User: The target is topoisomerase II from Gammaproteobacteria, possibly just one domain of it, and the binder is a nanobody.

Target sequence: MSQRIVVDIHLSAEEYLRYYRGEIKLVQATSVDGRRVRFPANVLQHVIGHDGIHGRYAIEFDGDGRFQSIKRVD

Starting nanobody: EVQLVESGGGLVQPGGSLRLSCAASGGTISLNVVGWFRQAPGKEREFVAAIIVRIGYTAYADSVKGRFTISADNSKNTAYLQMNSLKPEDTAVYYCAKQRDYGDDDWGQGTLVTVSS

Backbone model:
């Protein structure tokens, strides 16, 4: 059974590369329902733009908690 | 699974230049987030440079800004580190790393750079 969470994310490209530099491996975000969520920073690599990541995203996980997908939502 | 192979290391005099290559192979891949790291004897591994290839964004450690340039060529699945104005302090084993879509990064085996008179 998959799980879906919706989170607001605000990171600059410089802040994102700090994770890659090894300083912070996990992104922490608060879902729209108030839950604290942690996930590997590499989840965000395909959604980062020139102005960073600023928006609301749906993240899906499978029944074992493995990352499945991320997409922007309104 | 992706294999990363570094090349281009060697012995060079201070003030000299080297270009390191990081060739990716295995599976269907395109490079996106790629970094160079280095480890000198007796020191912890440190960040050197990274690129987000999809958008062309680069970042550098303060110690190498202005001297090193990271780039990538996705037609060759290869990332590069151009190292100019080399100093003895740049002596280290240089590693490339690539973010996977999931899980830990892929890492190369390293290439030795020695800067000595």

What is the site like?

Model: It combines the target's helical residues, including Leu17, Tyr20, Asn42 and Gln45, with loop residues such as Arg21, Ile48, His50 and Phe67. Numbering runs sequentially along each chain, without an antibody scheme. All structures and binding effects here are computed, not measured.

User: The binder's Val33, in CDR1, rests against the target's Tyr20. Say whether V33I raises binding.

Model: It doesn't; predicted binding falls. The design has no reliable pose, so its contacts are unknown, but the extra carbon may crowd a snug spot. Valine stays.

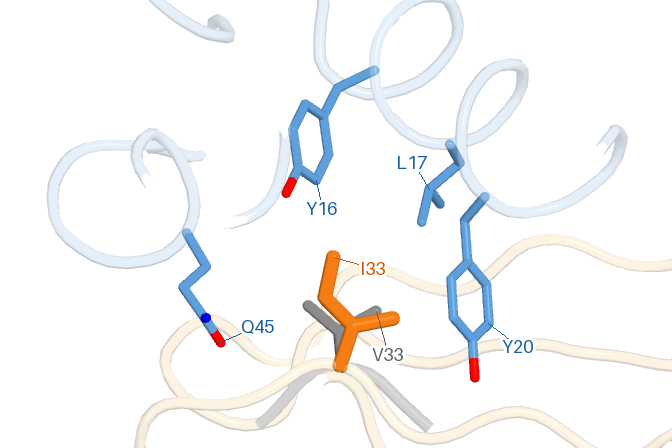
Close-up of V33I near the target's Tyr20, with the old side chain gray, the new one orange and target residues blue. In every panel, a dashed line is a polar contact in that particular model; the text goes by what most predictions agree on, which may be fewer bonds.

User: The binder's Val34 grazes the target's Tyr20, while Gln99 in CDR3 hydrogen-bonds to Tyr16 and touches Tyr20 and Asn42. What happens to binding with V34W+Q99T?

Model: It likely goes down, and no dependable pose emerges. Tryptophan's bulk or the loss of glutamine's contacts could be responsible. Neither mutation is kept.

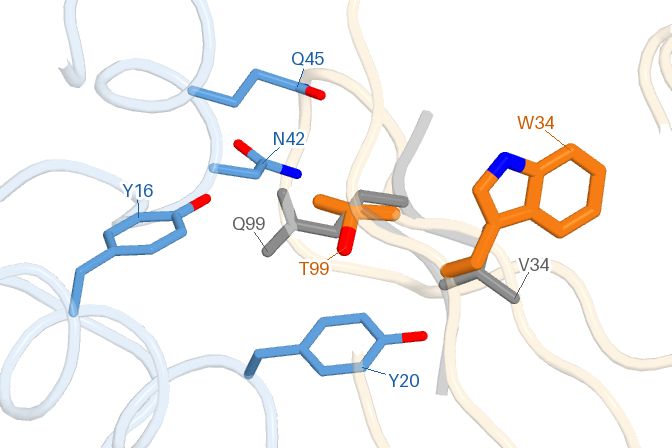
V34W+Q99T with the target's Tyr16, Tyr20, Asn42 and Gln45.

User: Is Q99L alone, replacing that same glutamine, bad news for binding?

Model: Yes, predicted binding suffers, and the pose is again uncertain. Leucine is similar in size but cannot hydrogen-bond through its side chain, which suggests this position prefers a polar group.

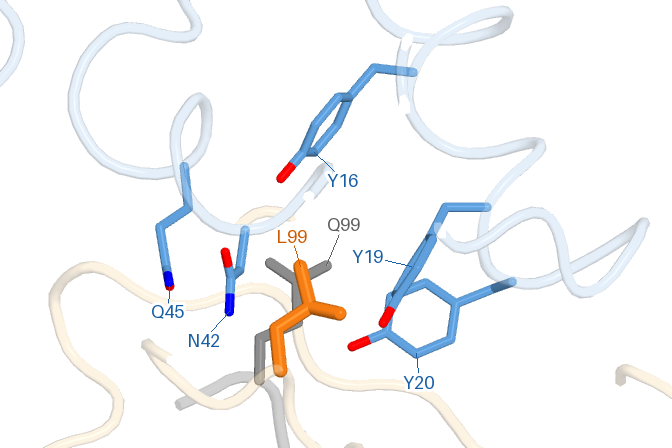
Q99L with the target's Tyr16, Tyr20, Asn42 and Gln45.

User: The binder's Arg54, in CDR2, hydrogen-bonds to the backbone of the target's Gln45 and Ile48 and leans on His46. Its Tyr102, in CDR3, meets the target's Phe67. Does R54S+Y102R make it stickier?

Model: No, it is predicted to be about equally sticky. Ser54 makes no lasting contact, while Arg102 still lies against the target's Phe67. Arg54's bonds may be dispensable, unless the two effects cancel. The starting design remains the best so far.

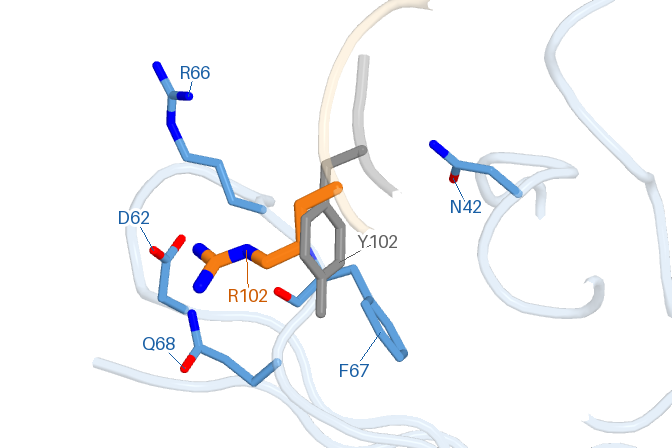
The Y102R mutation with the target's Arg66, Phe67 and Gln68.

User: The binder's Gly35, in CDR1, bonds through its backbone to the target's Tyr20, and Gln99 still reaches Tyr16, Tyr20 and Asn42. What does G35R+Q99S do to binding?

Model: It strengthens predicted binding, making this the best design so far. Arg35 lies against the target's Tyr20 and hydrogen-bonds to its backbone, although it sits near the like-charged Lys25. Ser99 hydrogen-bonds to the target's Gln45, and the binder's Arg45 gains a salt bridge with Glu23. The smaller serine may make room for arginine, but neither mutation can be credited alone.

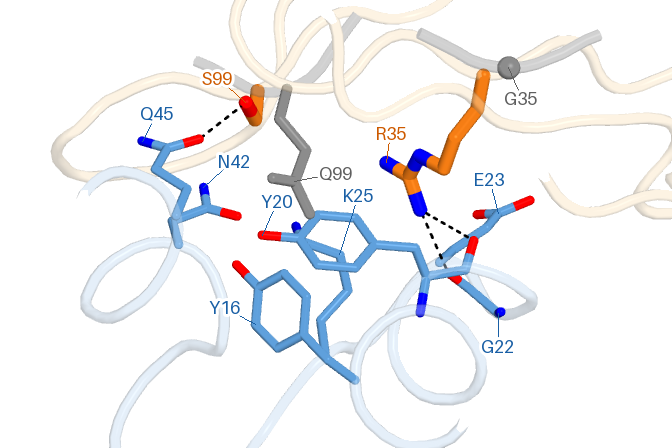
G35R+Q99S with the target's Tyr20, Lys25 and Gln45.

User: In that design, the binder's Asn32 in CDR1 rests on the target's Gln45. Say whether N32G raises binding.

Model: It doesn't; predicted binding is flat. Glycine only brushes Gln45, and contacts elsewhere come and go. The asparagine side chain seems to add little, though it is retained.

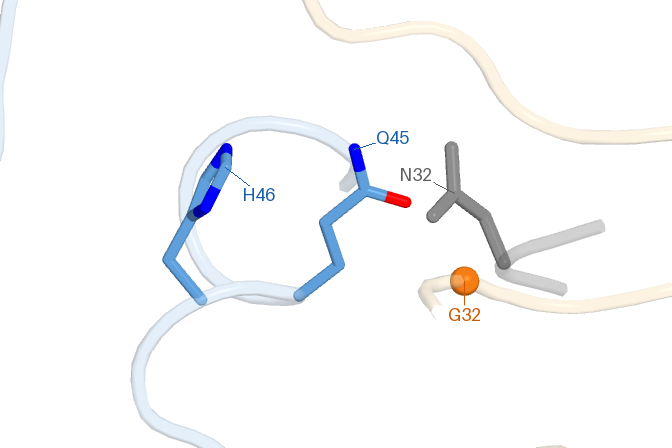
N32G with the target's Gln45 and His46.

User: The binder's Asp104, in CDR3, has no consistent contact with the target. What happens to binding with D104G?

Model: It likely goes up, giving a new best design so far. Gly104 only skims the target's Ile24 and Asn42, but the binder's Tyr102 gains contacts with Val43 and Phe61, and its Phe37 with Gly22. The salt bridge to the target's Glu23 disappears. Glycine may let the loop settle better, or removing an unpaired charge may help.

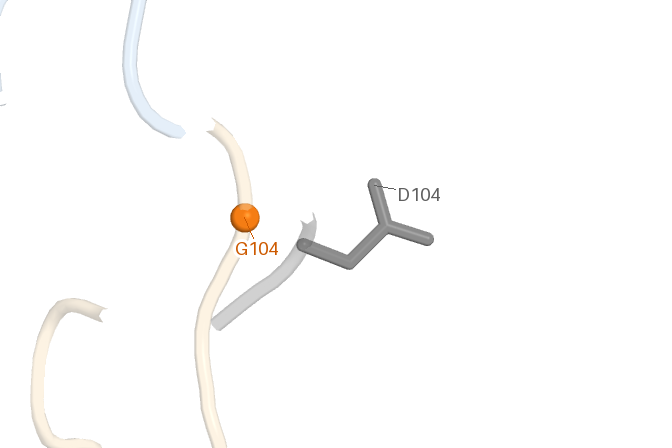
D104G, with no target residue close enough to be drawn.

User: Back to the binder's Val33, against the target's Tyr20. Is V33A bad news for binding?

Model: Yes, predicted binding suffers badly, with no trustworthy pose. Since both a larger and a smaller side chain lose ground, valine's particular size and shape probably matter.

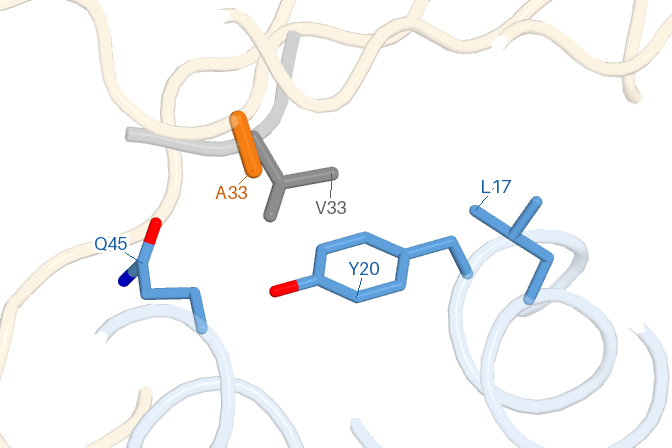
V33A with the target's Leu17, Tyr20 and Gln45.

User: The binder's Arg35 now hydrogen-bonds to the backbone of the target's Tyr20 and Gly22 and lies along Tyr20. Does R35T make it stickier?

Model: No, less sticky in the prediction. Threonine hardly reaches Tyr20 and loses both bonds, probably because it is too short. A new salt bridge from the binder's Asp105 to the target's Lys25 doesn't make up the difference.

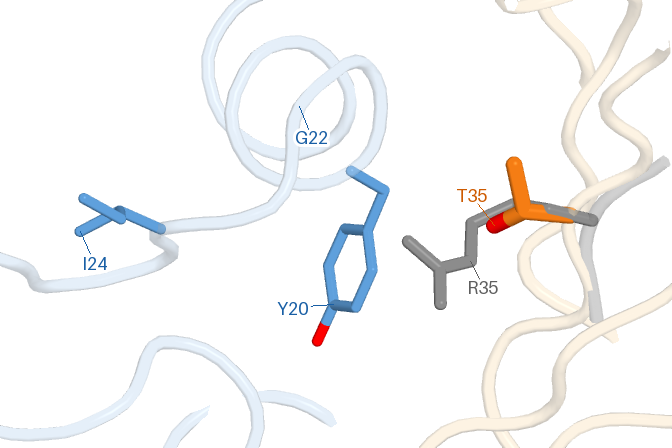
R35T with the target's Tyr20, Gly22 and Ile24.

User: The binder's Ser99 hydrogen-bonds to the target's Gln45. What does S99G do to binding?

Model: It weakens predicted binding. Glycine loses that bond and makes only glancing contact with the target's Ile24 and Asn42. Smallness alone is apparently not enough, and serine's hydroxyl seems useful.

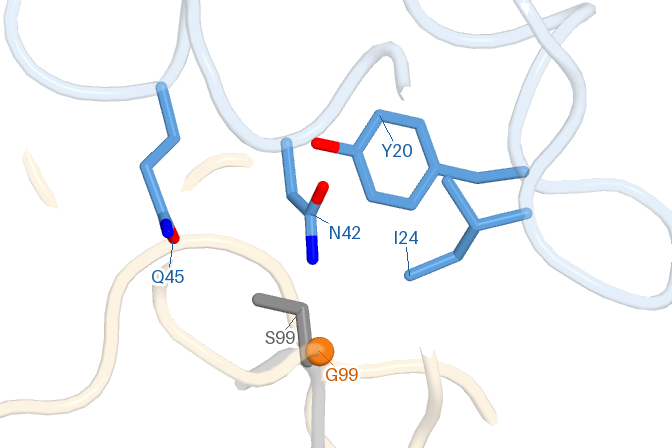
S99G with the target's Ile24, Asn42 and Gln45.

User: The binder's Tyr102 now nestles among the target's Pro40, Val43, Phe61 and Phe67. Say whether Y102R by itself raises binding.

Model: It doesn't; predicted binding is about level. Arginine hydrogen-bonds to the backbone of the target's Phe67 and touches Gln68. Polar contact may compensate for the lost hydrophobic packing. Tyrosine stays.

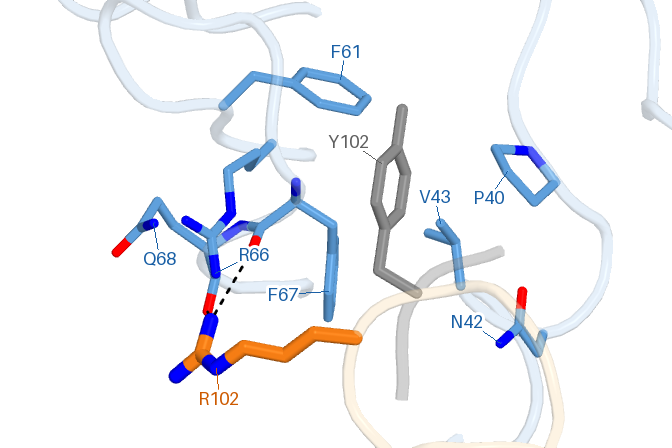
Y102R with the target's Pro40, Val43, Phe61, Phe67 and Gln68.

User: The binder's Ile52, in CDR2, sits against the target's Tyr16, Leu17 and Ile48. What happens to binding with I52K?

Model: It likely drops sharply. Lysine still touches the target's Ile48 and bonds to the backbone of Gln45, but it leaves Tyr16 and Leu17. A charged group probably suits this greasy patch poorly, even with a hydrogen bond on offer.

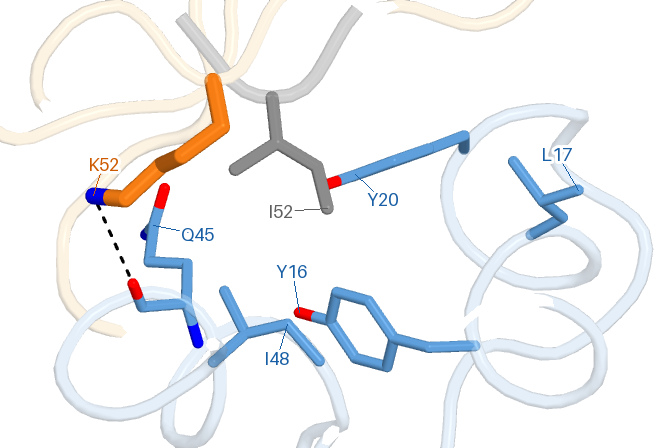
I52K with the target's Tyr16, Leu17, Gln45 and Ile48.

User: Return to the binder's Arg35, bonded to the backbone of the target's Tyr20 and Gly22. Is R35M bad news for binding?

Model: Yes, predicted binding falls steeply. Methionine keeps the contact with Tyr20 but makes neither bond. Together with the threonine result, this suggests the position needs both reach and a hydrogen-bond donor at the tip.

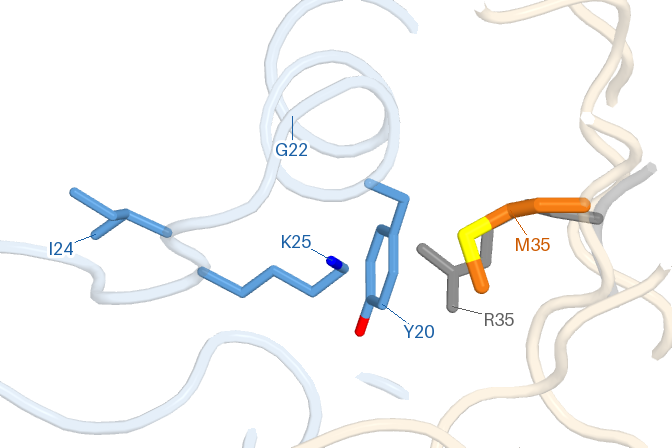
R35M with the target's Tyr20, Gly22, Ile24 and Lys25.

User: The binder's Asp105, in CDR3, presses against the target's Ile24. Does D105S make it stickier?

Model: Yes, stickier by prediction, and this becomes the best design so far. Serine only grazes Ile24, which the binder's Arg35 now contacts, and the backbone of Gly104 bonds to the target's Asn42. Removing a charge beside a hydrophobic residue plausibly helps. The gain comes even though the binder's Tyr102 loses Pro40, Val43 and Phe61.

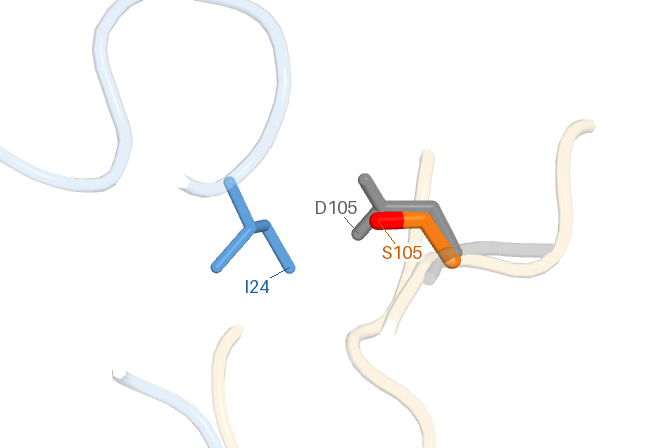
D105S with the target's Ile24.

User: The binder's Tyr57, in CDR2, covers the target's Ala13, Glu14 and Leu17. What does Y57E do to binding?

Model: Nothing notable; predicted binding holds steady. Glutamate keeps the target's Ala13 and adds a hydrogen bond to His50, perhaps offsetting the lost ring contacts. The mutation isn't carried forward.

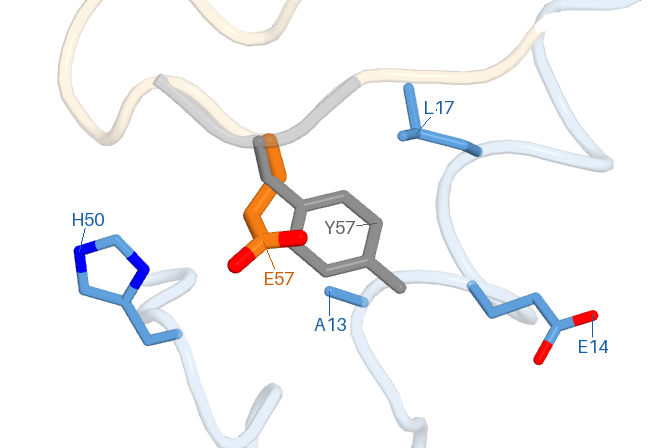
Y57E with the target's Ala13, Glu14, Leu17 and His50.

User: The binder's Arg35 now touches the target's Tyr20 and Ile24 and keeps its backbone bonds, while Gly103 in CDR3 brushes Pro40 and Asn42. Say whether R35P+G103T raises binding.

Model: It doesn't; predicted binding is much lower, and the binder shifts position. Pro35 touches the target's Tyr20 without hydrogen bonds, and Thr103 finds no stable contact. This fits the other losses of Arg35, though proline's rigidity or the threonine could contribute.

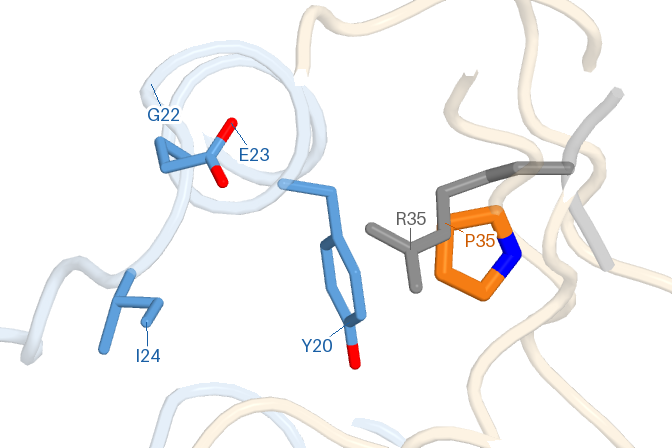
The R35P mutation with the target's Tyr20, Gly22, Glu23 and Ile24.

User: The binder's Ser105 lightly touches the target's Ile24. What happens to binding with S105G?

Model: It likely falls a long way. Gly105 has no persistent contact, and the binder's Ala50 and Arg54 lose hold of the target's Leu17 and His46, respectively. Losing serine's light touch hardly explains such a drop; a third consecutive glycine may leave CDR3 too floppy.

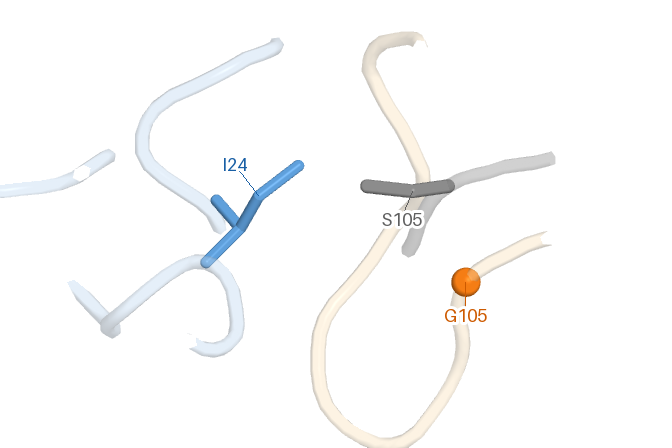
S105G with the target's Ile24.

User: Which design is best overall?

Model: The one carrying G35R+Q99S+D104G+D105S. It is predicted to bind far better than the starting nanobody, and its interface is modelled with confidence.

Final sequence: EVQLVESGGGLVQPGGSLRLSCAASGGTISLNVVRWFRQAPGKEREFVAAIIVRIGYTAYADSVKGRFTISADNSKNTAYLQMNSLKPEDTAVYYCAKSRDYGGSDWGQGTLVTVSS

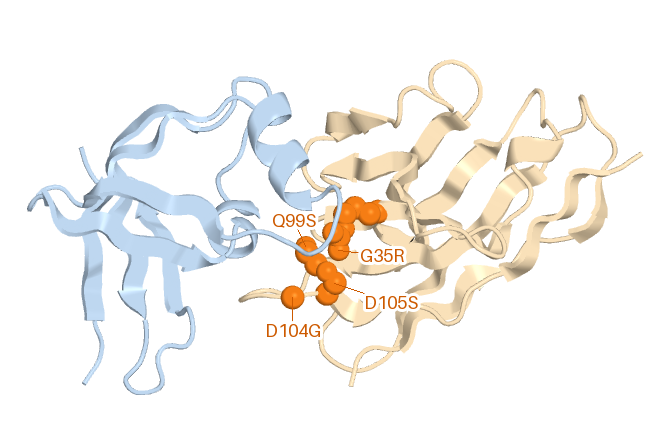
The whole final complex, with the target pale blue, the binder pale orange and side chains that differ from the start as orange spheres.

User: What does this target want from a binder?

Model: The predictions favor a close fit around the target's Tyr20, with valine at binder position 33 and arginine at 35, long enough to lie along the ring and bond to the backbone of Tyr20 and Gly22. They favor a hydrophobic residue such as isoleucine at binder position 52, against the target's Tyr16, Leu17 and Ile48. In CDR3, they prefer serine at 99, bonding to the target's Gln45, and small, uncharged residues near Ile24 and Asn42: glycine at 104 and serine at 105.

Binder positions 32, 57 and 102, and possibly 54, appear more forgiving. The predictions argue against resizing Val33, replacing Arg35, putting lysine at 52 or leucine at 99, keeping aspartate at 104 or 105, and trimming 99 or 105 down to glycine.